# Substitutions in an antibody against a MarR regulator

An arginine stands out on one helix of the target, a MarR family transcriptional regulator from Gammaproteobacteria, among acidic and nonpolar neighbours. The binder is an antibody Fv. Every structure and binding outcome here is computed, not measured.

Target: MTTPQTPTLDNQLCFALYSASNAVIRLYRPLLEPFDLTYPQFLVMLALWQADNVPLKALSQRTRLDPGTITPIVKRLEAKGLLTRQSDADDERVKRVALTDAGRAIQAPLFEAHRCLYESMNPDKAALESLRQQCLGLLDQINRRLEP

Starting binder: VH: DVQLQESGPSLVKPSQTLSLTCSVTGDSKSLIILSWIRKFPGNRLEYMGYVMLRGYPNYNPSLKSRISITRDTSKNQYYLDLNSVTTEDTATYYCANMALGYWGQGTLVTVSA VL: DIVLTQSPATLSVTPGNSVSLSCRASQSVGKNLHWYQQKSHESPRLLIKYASERASGIPSRFSGSGSGTDFTLSINSVETEDFGMYFCQQDYKVPYTFGGGTKLEIK

Folding the sequences together gives this model.
Amino acid sequence: MTTPQTPTLDNQLCFALYSASNAVIRLYRPLLEPFDLTYPQFLVMLALWQADNVPLKALSQRTRLDPGTITPIVKRLEAKGLLTRQSDADDERVKRVALTDAGRAIQAPLFEAHRCLYESMNPDKAALESLRQQCLGLLDQINRRLEP
Amino acid sequence: DVQLQESGPSLVKPSQTLSLTCSVTGDSKSLIILSWIRKFPGNRLEYMGYVMLRGYPNYNPSLKSRISITRDTSKNQYYLDLNSVTTEDTATYYCANMALGYWGQGTLVTVSA
Amino acid sequence: DIVLTQSPATLSVTPGNSVSLSCRASQSVGKNLHWYQQKSHESPRLLIKYASERASGIPSRFSGSGSGTDFTLSINSVETEDFGMYFCQQDYKVPYTFGGGTKLEIK
Repeated sequence: MTTPQTPTLDNQLCFALYSASNAVIRLYRPLLEPFDLTYPQFLVMLALWQADNVPLKALSQRTRLDPGTITPIVKRLEAKGLLTRQSDADDERVKRVALTDAGRAIQAPLFEAHRCLYESMNPDKAALESLRQQCLGLLDQINRRLEP
Repeated sequence: DVQLQESGPSLVKPSQTLSLTCSVTGDSKSLIILSWIRKFPGNRLEYMGYVMLRGYPNYNPSLKSRISITRDTSKNQYYLDLNSVTTEDTATYYCANMALGYWGQGTLVTVSA
Repeated sequence: DIVLTQSPATLSVTPGNSVSLSCRASQSVGKNLHWYQQKSHESPRLLIKYASERASGIPSRFSGSGSGTDFTLSINSVETEDFGMYFCQQDYKVPYTFGGGTKLEIK
């Protein structure tokens, strides 16, 4: 166990993560603006492009957005014509979320723009992958401590 | 329903700019992406490029120095400009939303002196 | 650019028989492969989207299969209205590309 340091803004892991996350979201703004998407809306679309026609609860779990947060996002995307919400055929209490043709059609243009941005930065791909795994590991460790 | 219709000149001289308009009627809220495609003599289709809701275009690299695709949201119209044309640009030009299967009827443009 | 190679270039068939048209991509396009029909003096008509989904209003005698690099359009019991050109098209990677086409004609 390491000895605690005097807290400064520069030595806080939480500030580093907060700042890096905000910077990534700002980096995505010009990428997402042509599609009229916010970053949380983009995360929902990413999840649906991977697995379409899923219960809202499954989408909430996949995106790590609680029901109070994800429901307004999904309603907004439906109003834009990118997805629909429908009652499950077997259980009308279950709401399912599915892409429209318009929602499916924007995947390839968005992925091309994303690829162009990524390659223009000439990133160290191995370092970015390592960082992603470290962030997921930290998240998993914290989530275990928060569960009974 | 949505209808698309191309309009513009049927004859253009070499070295001039080919300019076409795509007019959209009907419920167009799902037309996030509008594409231009051309069909050459001999039935070869070429994807030329697209423009998105906020007018951000993407062009086929083979045309990138000569092509412009733009949108006027107030008129519900989309435009294609192709600079410095040659007889090899003779084709039938289409505007389309390919994902939804909406195509204009096409307009034949001949490039000839 | 992703090259789509269609074969055969021309396919002669007697109405009532079934045919298969091939499209091969130079690299994987996943399921982002679509099929169009174009008759003389008409605009392209979307038949199959995402390799296997029939577009709205398309008769059930049309079906599609495949993923990655190898794709097939099947027409069961060809009707006289089915003669014309058939194109595959990919929207996996820009620039989007079309195949060279297969002409379906009466035998």

H: and L: mark the binder's heavy and light chains, each numbered sequentially; unprefixed residues are the target's. Each trial modifies the reference, the best design so far.

## H:Leu53Glu/L:Glu53Tyr/L:Asp91Arg

Q: L:Glu53 in CDR-L2 forms a salt bridge with Arg104, while H:Leu53 grazes Pro34 and Asp36, and L:Asp91 grazes Ala108. What does this trial do to the strength of the complex?

A: It is predicted to weaken it. No reliable pose emerges. Tyrosine cannot replace the salt bridge, one plausible cause among three changes.

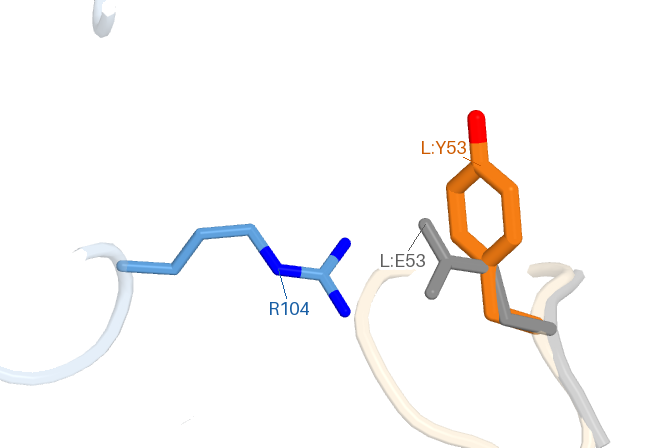
L:Glu53Tyr overlaid on the reference pose near Arg104, with the old side chain gray, the new orange and the target blue. Each close-up shows one of several predicted models, with close polar atoms joined by dashes; a bond that most other predictions lack is treated as absent in the text.

## H:Tyr50Lys/H:Tyr56Trp/L:Val94Ala

Q: H:Tyr50 and H:Tyr56 in CDR-H2 rest on Pro109 and Pro34, and L:Val94 on Glu112. Could these substitutions cost the binder some grip?

A: Yes, the predicted grip loosens. The pose is uncertain, perhaps because three packing contacts change at once.

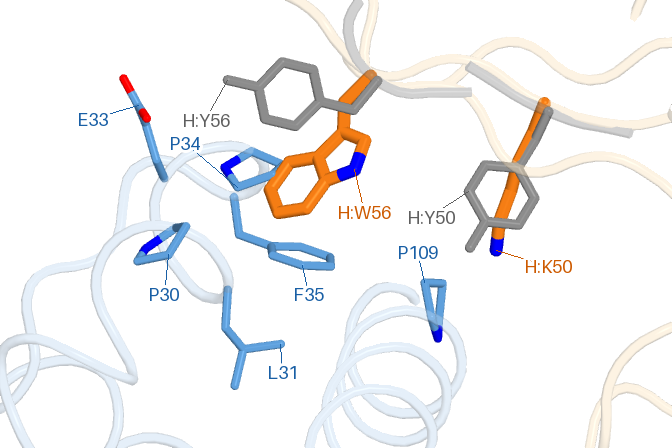
H:Tyr56Trp/H:Tyr50Lys overlaid on the reference pose near Pro34 and Pro109.

## H:Met98Leu/H:Leu100Phe

Q: In CDR-H3, H:Met98 has no stable contact and H:Leu100 just reaches Asp101 and Ala102. Is binding lower or higher afterwards?

A: Higher, in the prediction, and this becomes the reference. H:Phe100 lies against both residues, while H:Leu98 still lacks contact and H:Arg54 stops packing against Glu33. The larger ring probably fills space, though the substitutions are not tested separately.

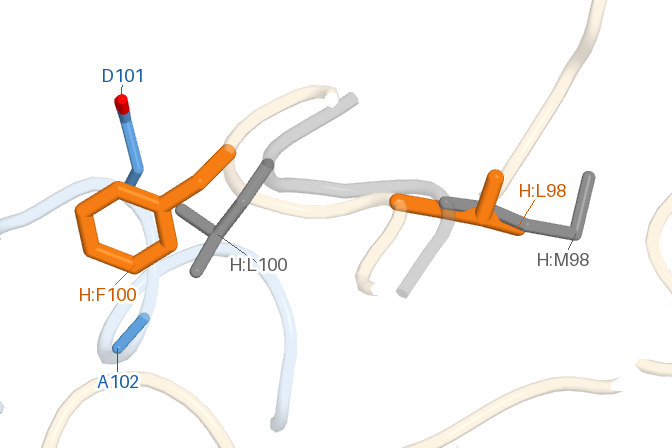
H:Leu100Phe/H:Met98Leu beside Asp101 and Ala102.

## H:Arg54Ser/L:Tyr50Trp

Q: H:Arg54 lies against Pro34 and forms a salt bridge with Asp36; L:Tyr50 leans on Arg104. How does the complex's strength respond?

A: It falls in the model. H:Ser54 touches Pro34 and hydrogen-bonds to its backbone, and L:Trp50 keeps the Arg104 contact. The lost salt bridge is the likelier cost.

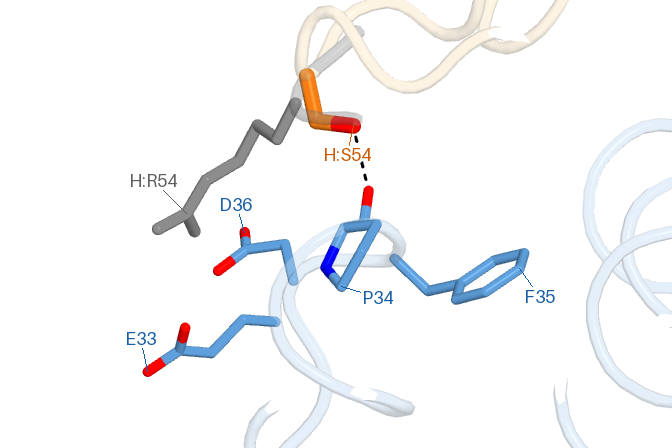
H:Arg54Ser beside Pro34 and Asp36.

## H:Ile32Lys/L:Lys93Arg

Q: H:Ile32 in CDR-H1 sits against Leu82, and L:Lys93 brushes Ala108. Could this pair loosen the grip?

A: No, the predicted grip stays about as before, and the reference stands. H:Lys32 hydrogen-bonds to the Lys80 backbone, while L:Arg93 nears the like-charged Arg115. A gain and a penalty may cancel.

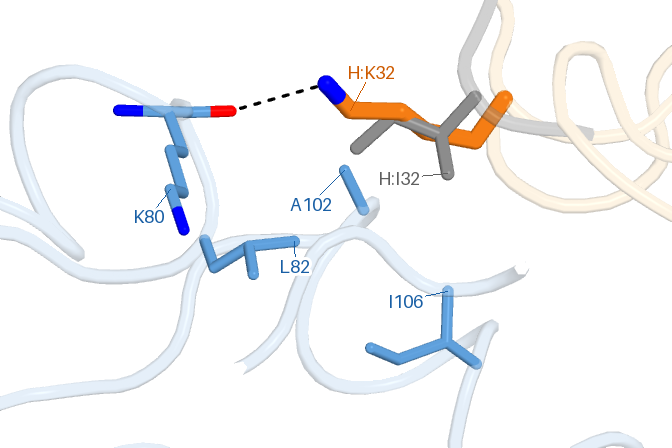
H:Ile32Lys near Lys80 and Leu82.

## H:Tyr50Val/H:Gly55Tyr

Q: H:Tyr50 covers Pro109, and H:Gly55 has no lasting contact. Is binding lower or higher after this trial?

A: Much lower, by prediction, with no dependable pose. Valine may be too short to reach the proline, and tyrosine may strain a loop that needs glycine's flexibility.

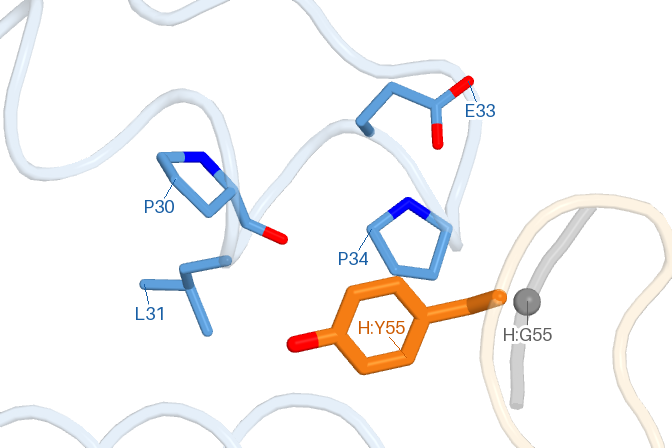
H:Gly55Tyr overlaid on the reference pose near Pro30 and Pro34.

## H:Gly55Leu/H:Phe100Trp/L:Tyr92Gly

Q: H:Gly55 makes no regular contact, H:Phe100 meets Asp101 and Ala102, and L:Tyr92 skims Ala108. What happens to the strength of the complex?

A: The computed strength drops sharply. The pose is unresolved. Tryptophan may be too bulky, but replacing the glycine or removing the tyrosine ring could equally be responsible.

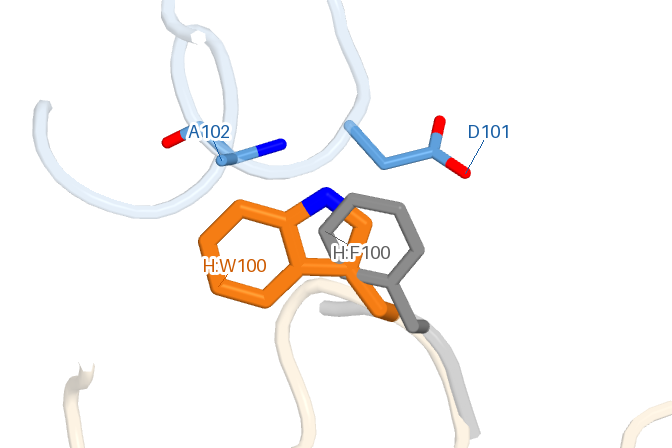
H:Phe100Trp overlaid on the reference pose near Asp101 and Ala102.

## H:Tyr50Lys/H:Gly55Ser

Q: H:Tyr50 rests on Pro109, while H:Gly55 stays clear of the target. Could these replacements cost some grip?

A: Yes, the modelled grip loosens. The binder docks differently: H:Lys50 touches Cys116 and pairs with Glu119, and H:Ser55 meets Pro30. The new salt bridge apparently cannot compensate for the original fit.

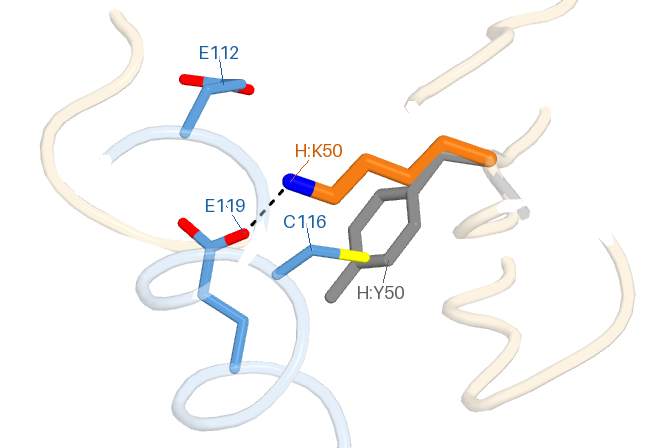
H:Tyr50Lys near Cys116 and Glu119, with the old binder overlaid on the new pose.

## H:Arg54Thr/H:Phe100Leu

Q: H:Arg54 pairs with Asp36, and H:Phe100 lies on Asp101 and Ala102. Does binding end up lower or higher?

A: Far lower, the prediction says, and no pose is convincing. Losing both the charge pair and the ring probably loosens two separate anchors.

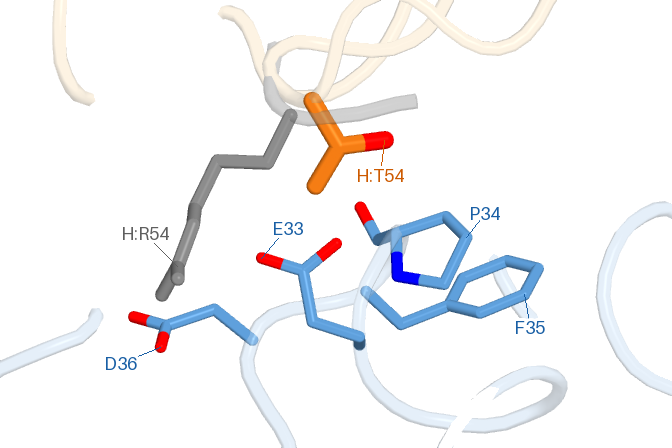
H:Arg54Thr overlaid on the reference pose near Pro34 and Asp36.

## L:Lys49Gln/L:Tyr50Ser

Q: The framework residue L:Lys49 forms a salt bridge with Asp101, close to the like-charged Arg104, which L:Tyr50 touches. What do these substitutions do to the complex?

A: They are expected to weaken it. In a different pose, both new residues graze Arg115, and L:Gln49 also Glu112. The lost bridge and ring seem to outweigh any relief from repulsion.

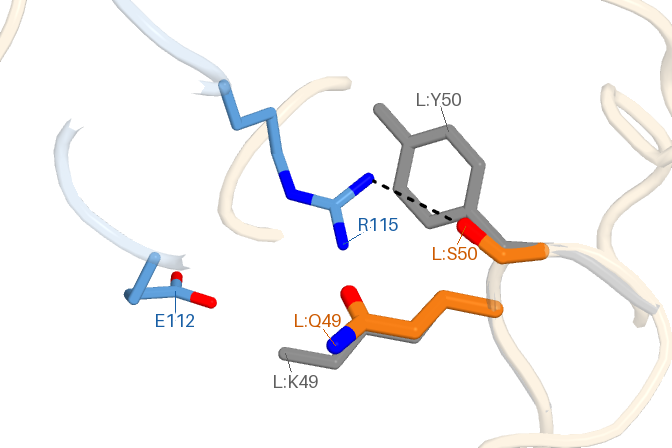
L:Lys49Gln/L:Tyr50Ser near Glu112 and Arg115, with the old binder overlaid on the new pose.

## H:Arg54Leu/L:Tyr50Asp

Q: H:Arg54 holds Asp36 by charge, and L:Tyr50 lies along Arg104. Could the binder lose grip here?

A: Yes, the predicted grip loosens greatly. No trustworthy pose remains. Leucine cannot pair with Asp36, and aspartate, although opposite in charge to Arg104, lacks a ring's packing surface.

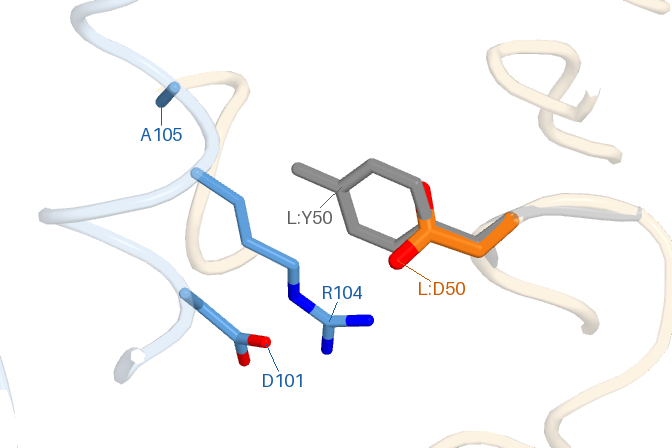
L:Tyr50Asp overlaid on the reference pose near Asp101 and Arg104.

## H:Ala99His/L:Tyr96Lys

Q: H:Ala99 lightly touches Asp101 and Ala105; L:Tyr96 in CDR-L3 skims Ala105, Ala108 and Pro109. Is binding lower or higher afterwards?

A: Much lower in the model, with the pose in doubt. Histidine may crowd the helix, and lysine may bury a charge against nonpolar residues.

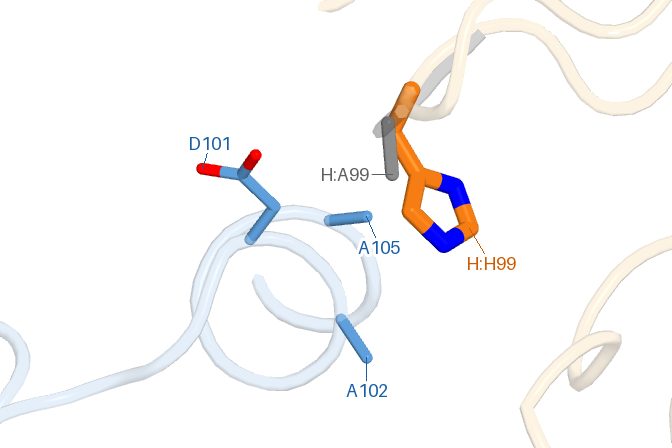
H:Ala99His near Asp101, Ala102 and Ala105.

## L:Tyr50Asp/L:Lys93Met

Q: L:Tyr50 presses on Arg104, and L:Lys93 just reaches Ala108. What does this pair do to binding strength?

A: It is predicted to weaken it greatly, leaving no clear pose. L:Asp50 features in two large losses, which suggests it suits this spot poorly, perhaps being repelled by Asp101.

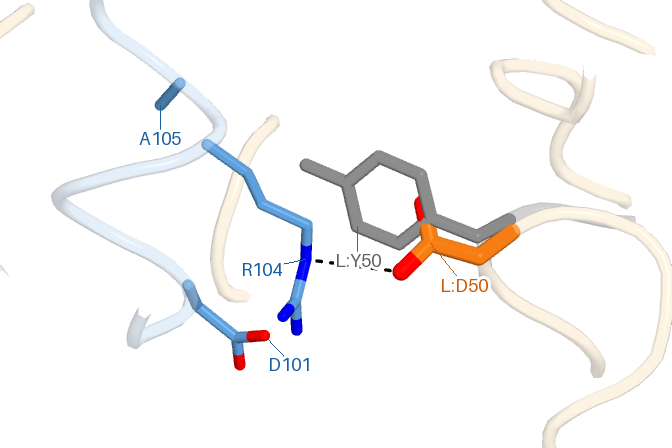
L:Tyr50Asp near Asp101, Arg104 and Ala105.

## H:Ile33Pro/H:Phe100Leu

Q: H:Ile33 sits against Ala105 and Ile106, and H:Phe100 against Asp101 and Ala102. Could these changes cost grip?

A: Yes, the computed grip loosens. The binder shifts: H:Pro33 grazes Glu119 and Ser120, H:Leu100 has no stable contact, and H:Arg54 loses Asp36. Reduced packing on the helix probably lets it slide.

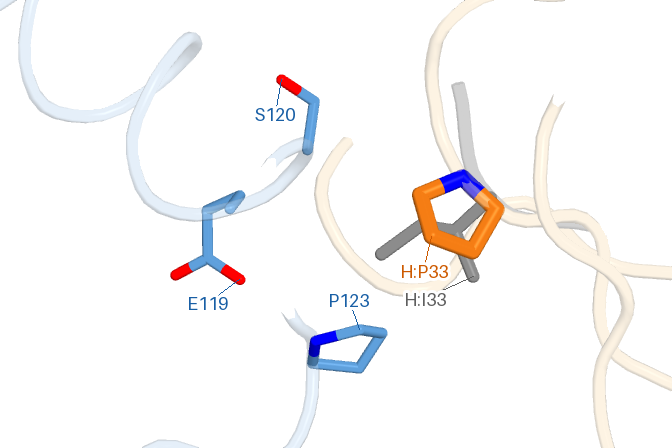
H:Ile33Pro near Glu119 and Ser120, with the old binder overlaid on the new pose.

## H:Ser30Asn/H:Ile32Lys/L:Arg54Ser

Q: H:Ile32 touches Leu82, while H:Ser30 and L:Arg54 have no lasting contacts. Is binding lower or higher after this trial?

A: Higher, by prediction, making this the reference. H:Lys32 hydrogen-bonds to the Lys80 backbone and lies against Leu82 and Ile106. H:Asn30 brushes Lys80, Gly81 and Ala102; L:Ser54 makes no stable contact. Lysine's long chain and polar tip may suit this edge, but its earlier trial was neutral, so it cannot take sole credit.

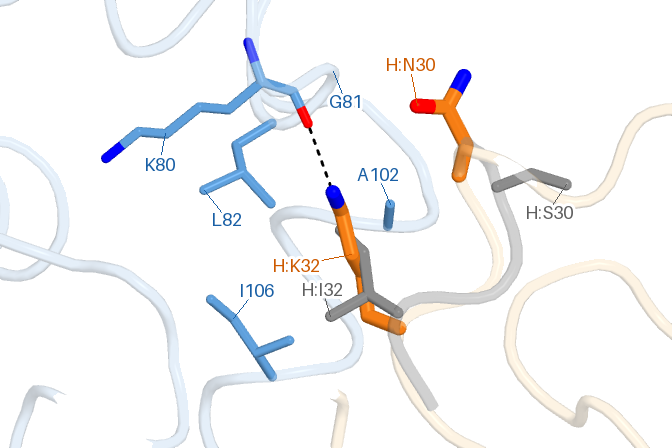
H:Ile32Lys/H:Ser30Asn near Lys80, Leu82 and Ile106.

## L:Gly30Asn/L:Asn32His

Q: Neither L:Gly30 nor L:Asn32, in CDR-L1, steadily touches the target. What does replacing them do to the complex?

A: It is predicted to strengthen it, and both are kept. L:His32 grazes Arg104 and Gln107, L:Asn30 has no stable contact, and L:Val94 gains packing against Ala108. These modest contacts only partly explain the gain.

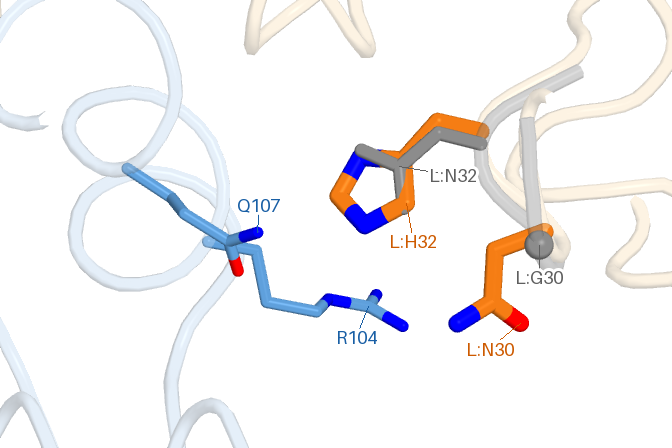
L:Asn32His/L:Gly30Asn near Arg104 and Gln107.

## What this target wants

The best design carries H:Ser30Asn/H:Ile32Lys/H:Met98Leu/H:Leu100Phe and L:Gly30Asn/L:Asn32His/L:Arg54Ser. Its predicted binding is far better than the starting binder's, with moderate confidence in the interface.

Final binder: VH: DVQLQESGPSLVKPSQTLSLTCSVTGDSKNLKILSWIRKFPGNRLEYMGYVMLRGYPNYNPSLKSRISITRDTSKNQYYLDLNSVTTEDTATYYCANLAFGYWGQGTLVTVSA VL: DIVLTQSPATLSVTPGNSVSLSCRASQSVNKHLHWYQQKSHESPRLLIKYASESASGIPSRFSGSGSGTDFTLSINSVETEDFGMYFCQQDYKVPYTFGGGTKLEIK

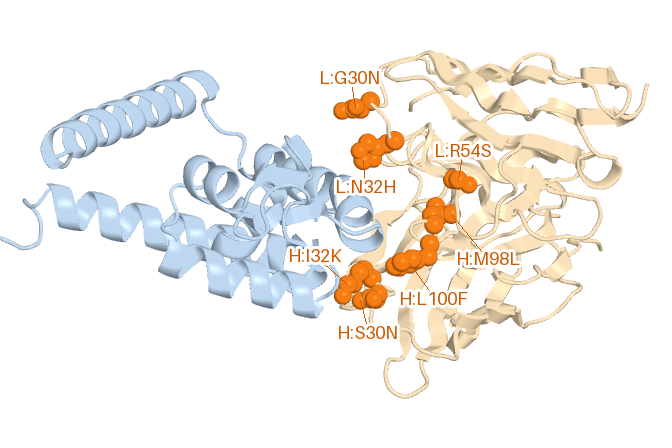
The final complex, with the target pale blue, the binder pale orange and substituted side chains as orange spheres.

The predictions favor complementary charges at three places: H:Arg54 with Glu33 and Asp36, L:Lys49 with Asp101, and L:Glu53 with Arg104. They favor aromatic rings at H:Tyr50 on Pro109, H:Tyr56 on Pro34, H:Phe100 on Asp101 and Ala102, and L:Tyr50 on Arg104. Nonpolar packing comes from H:Ile33 on Ile106, H:Met52 on Phe35 and L:Val94 on Ala108 and Glu112, while H:Lys32 reaches the Lys80 backbone.

Although substitutions are only tested in groups, the predictions argue against neutralizing those charges, trading the rings for small or charged side chains, replacing H:Gly55, or putting bulk or charge against Ala105.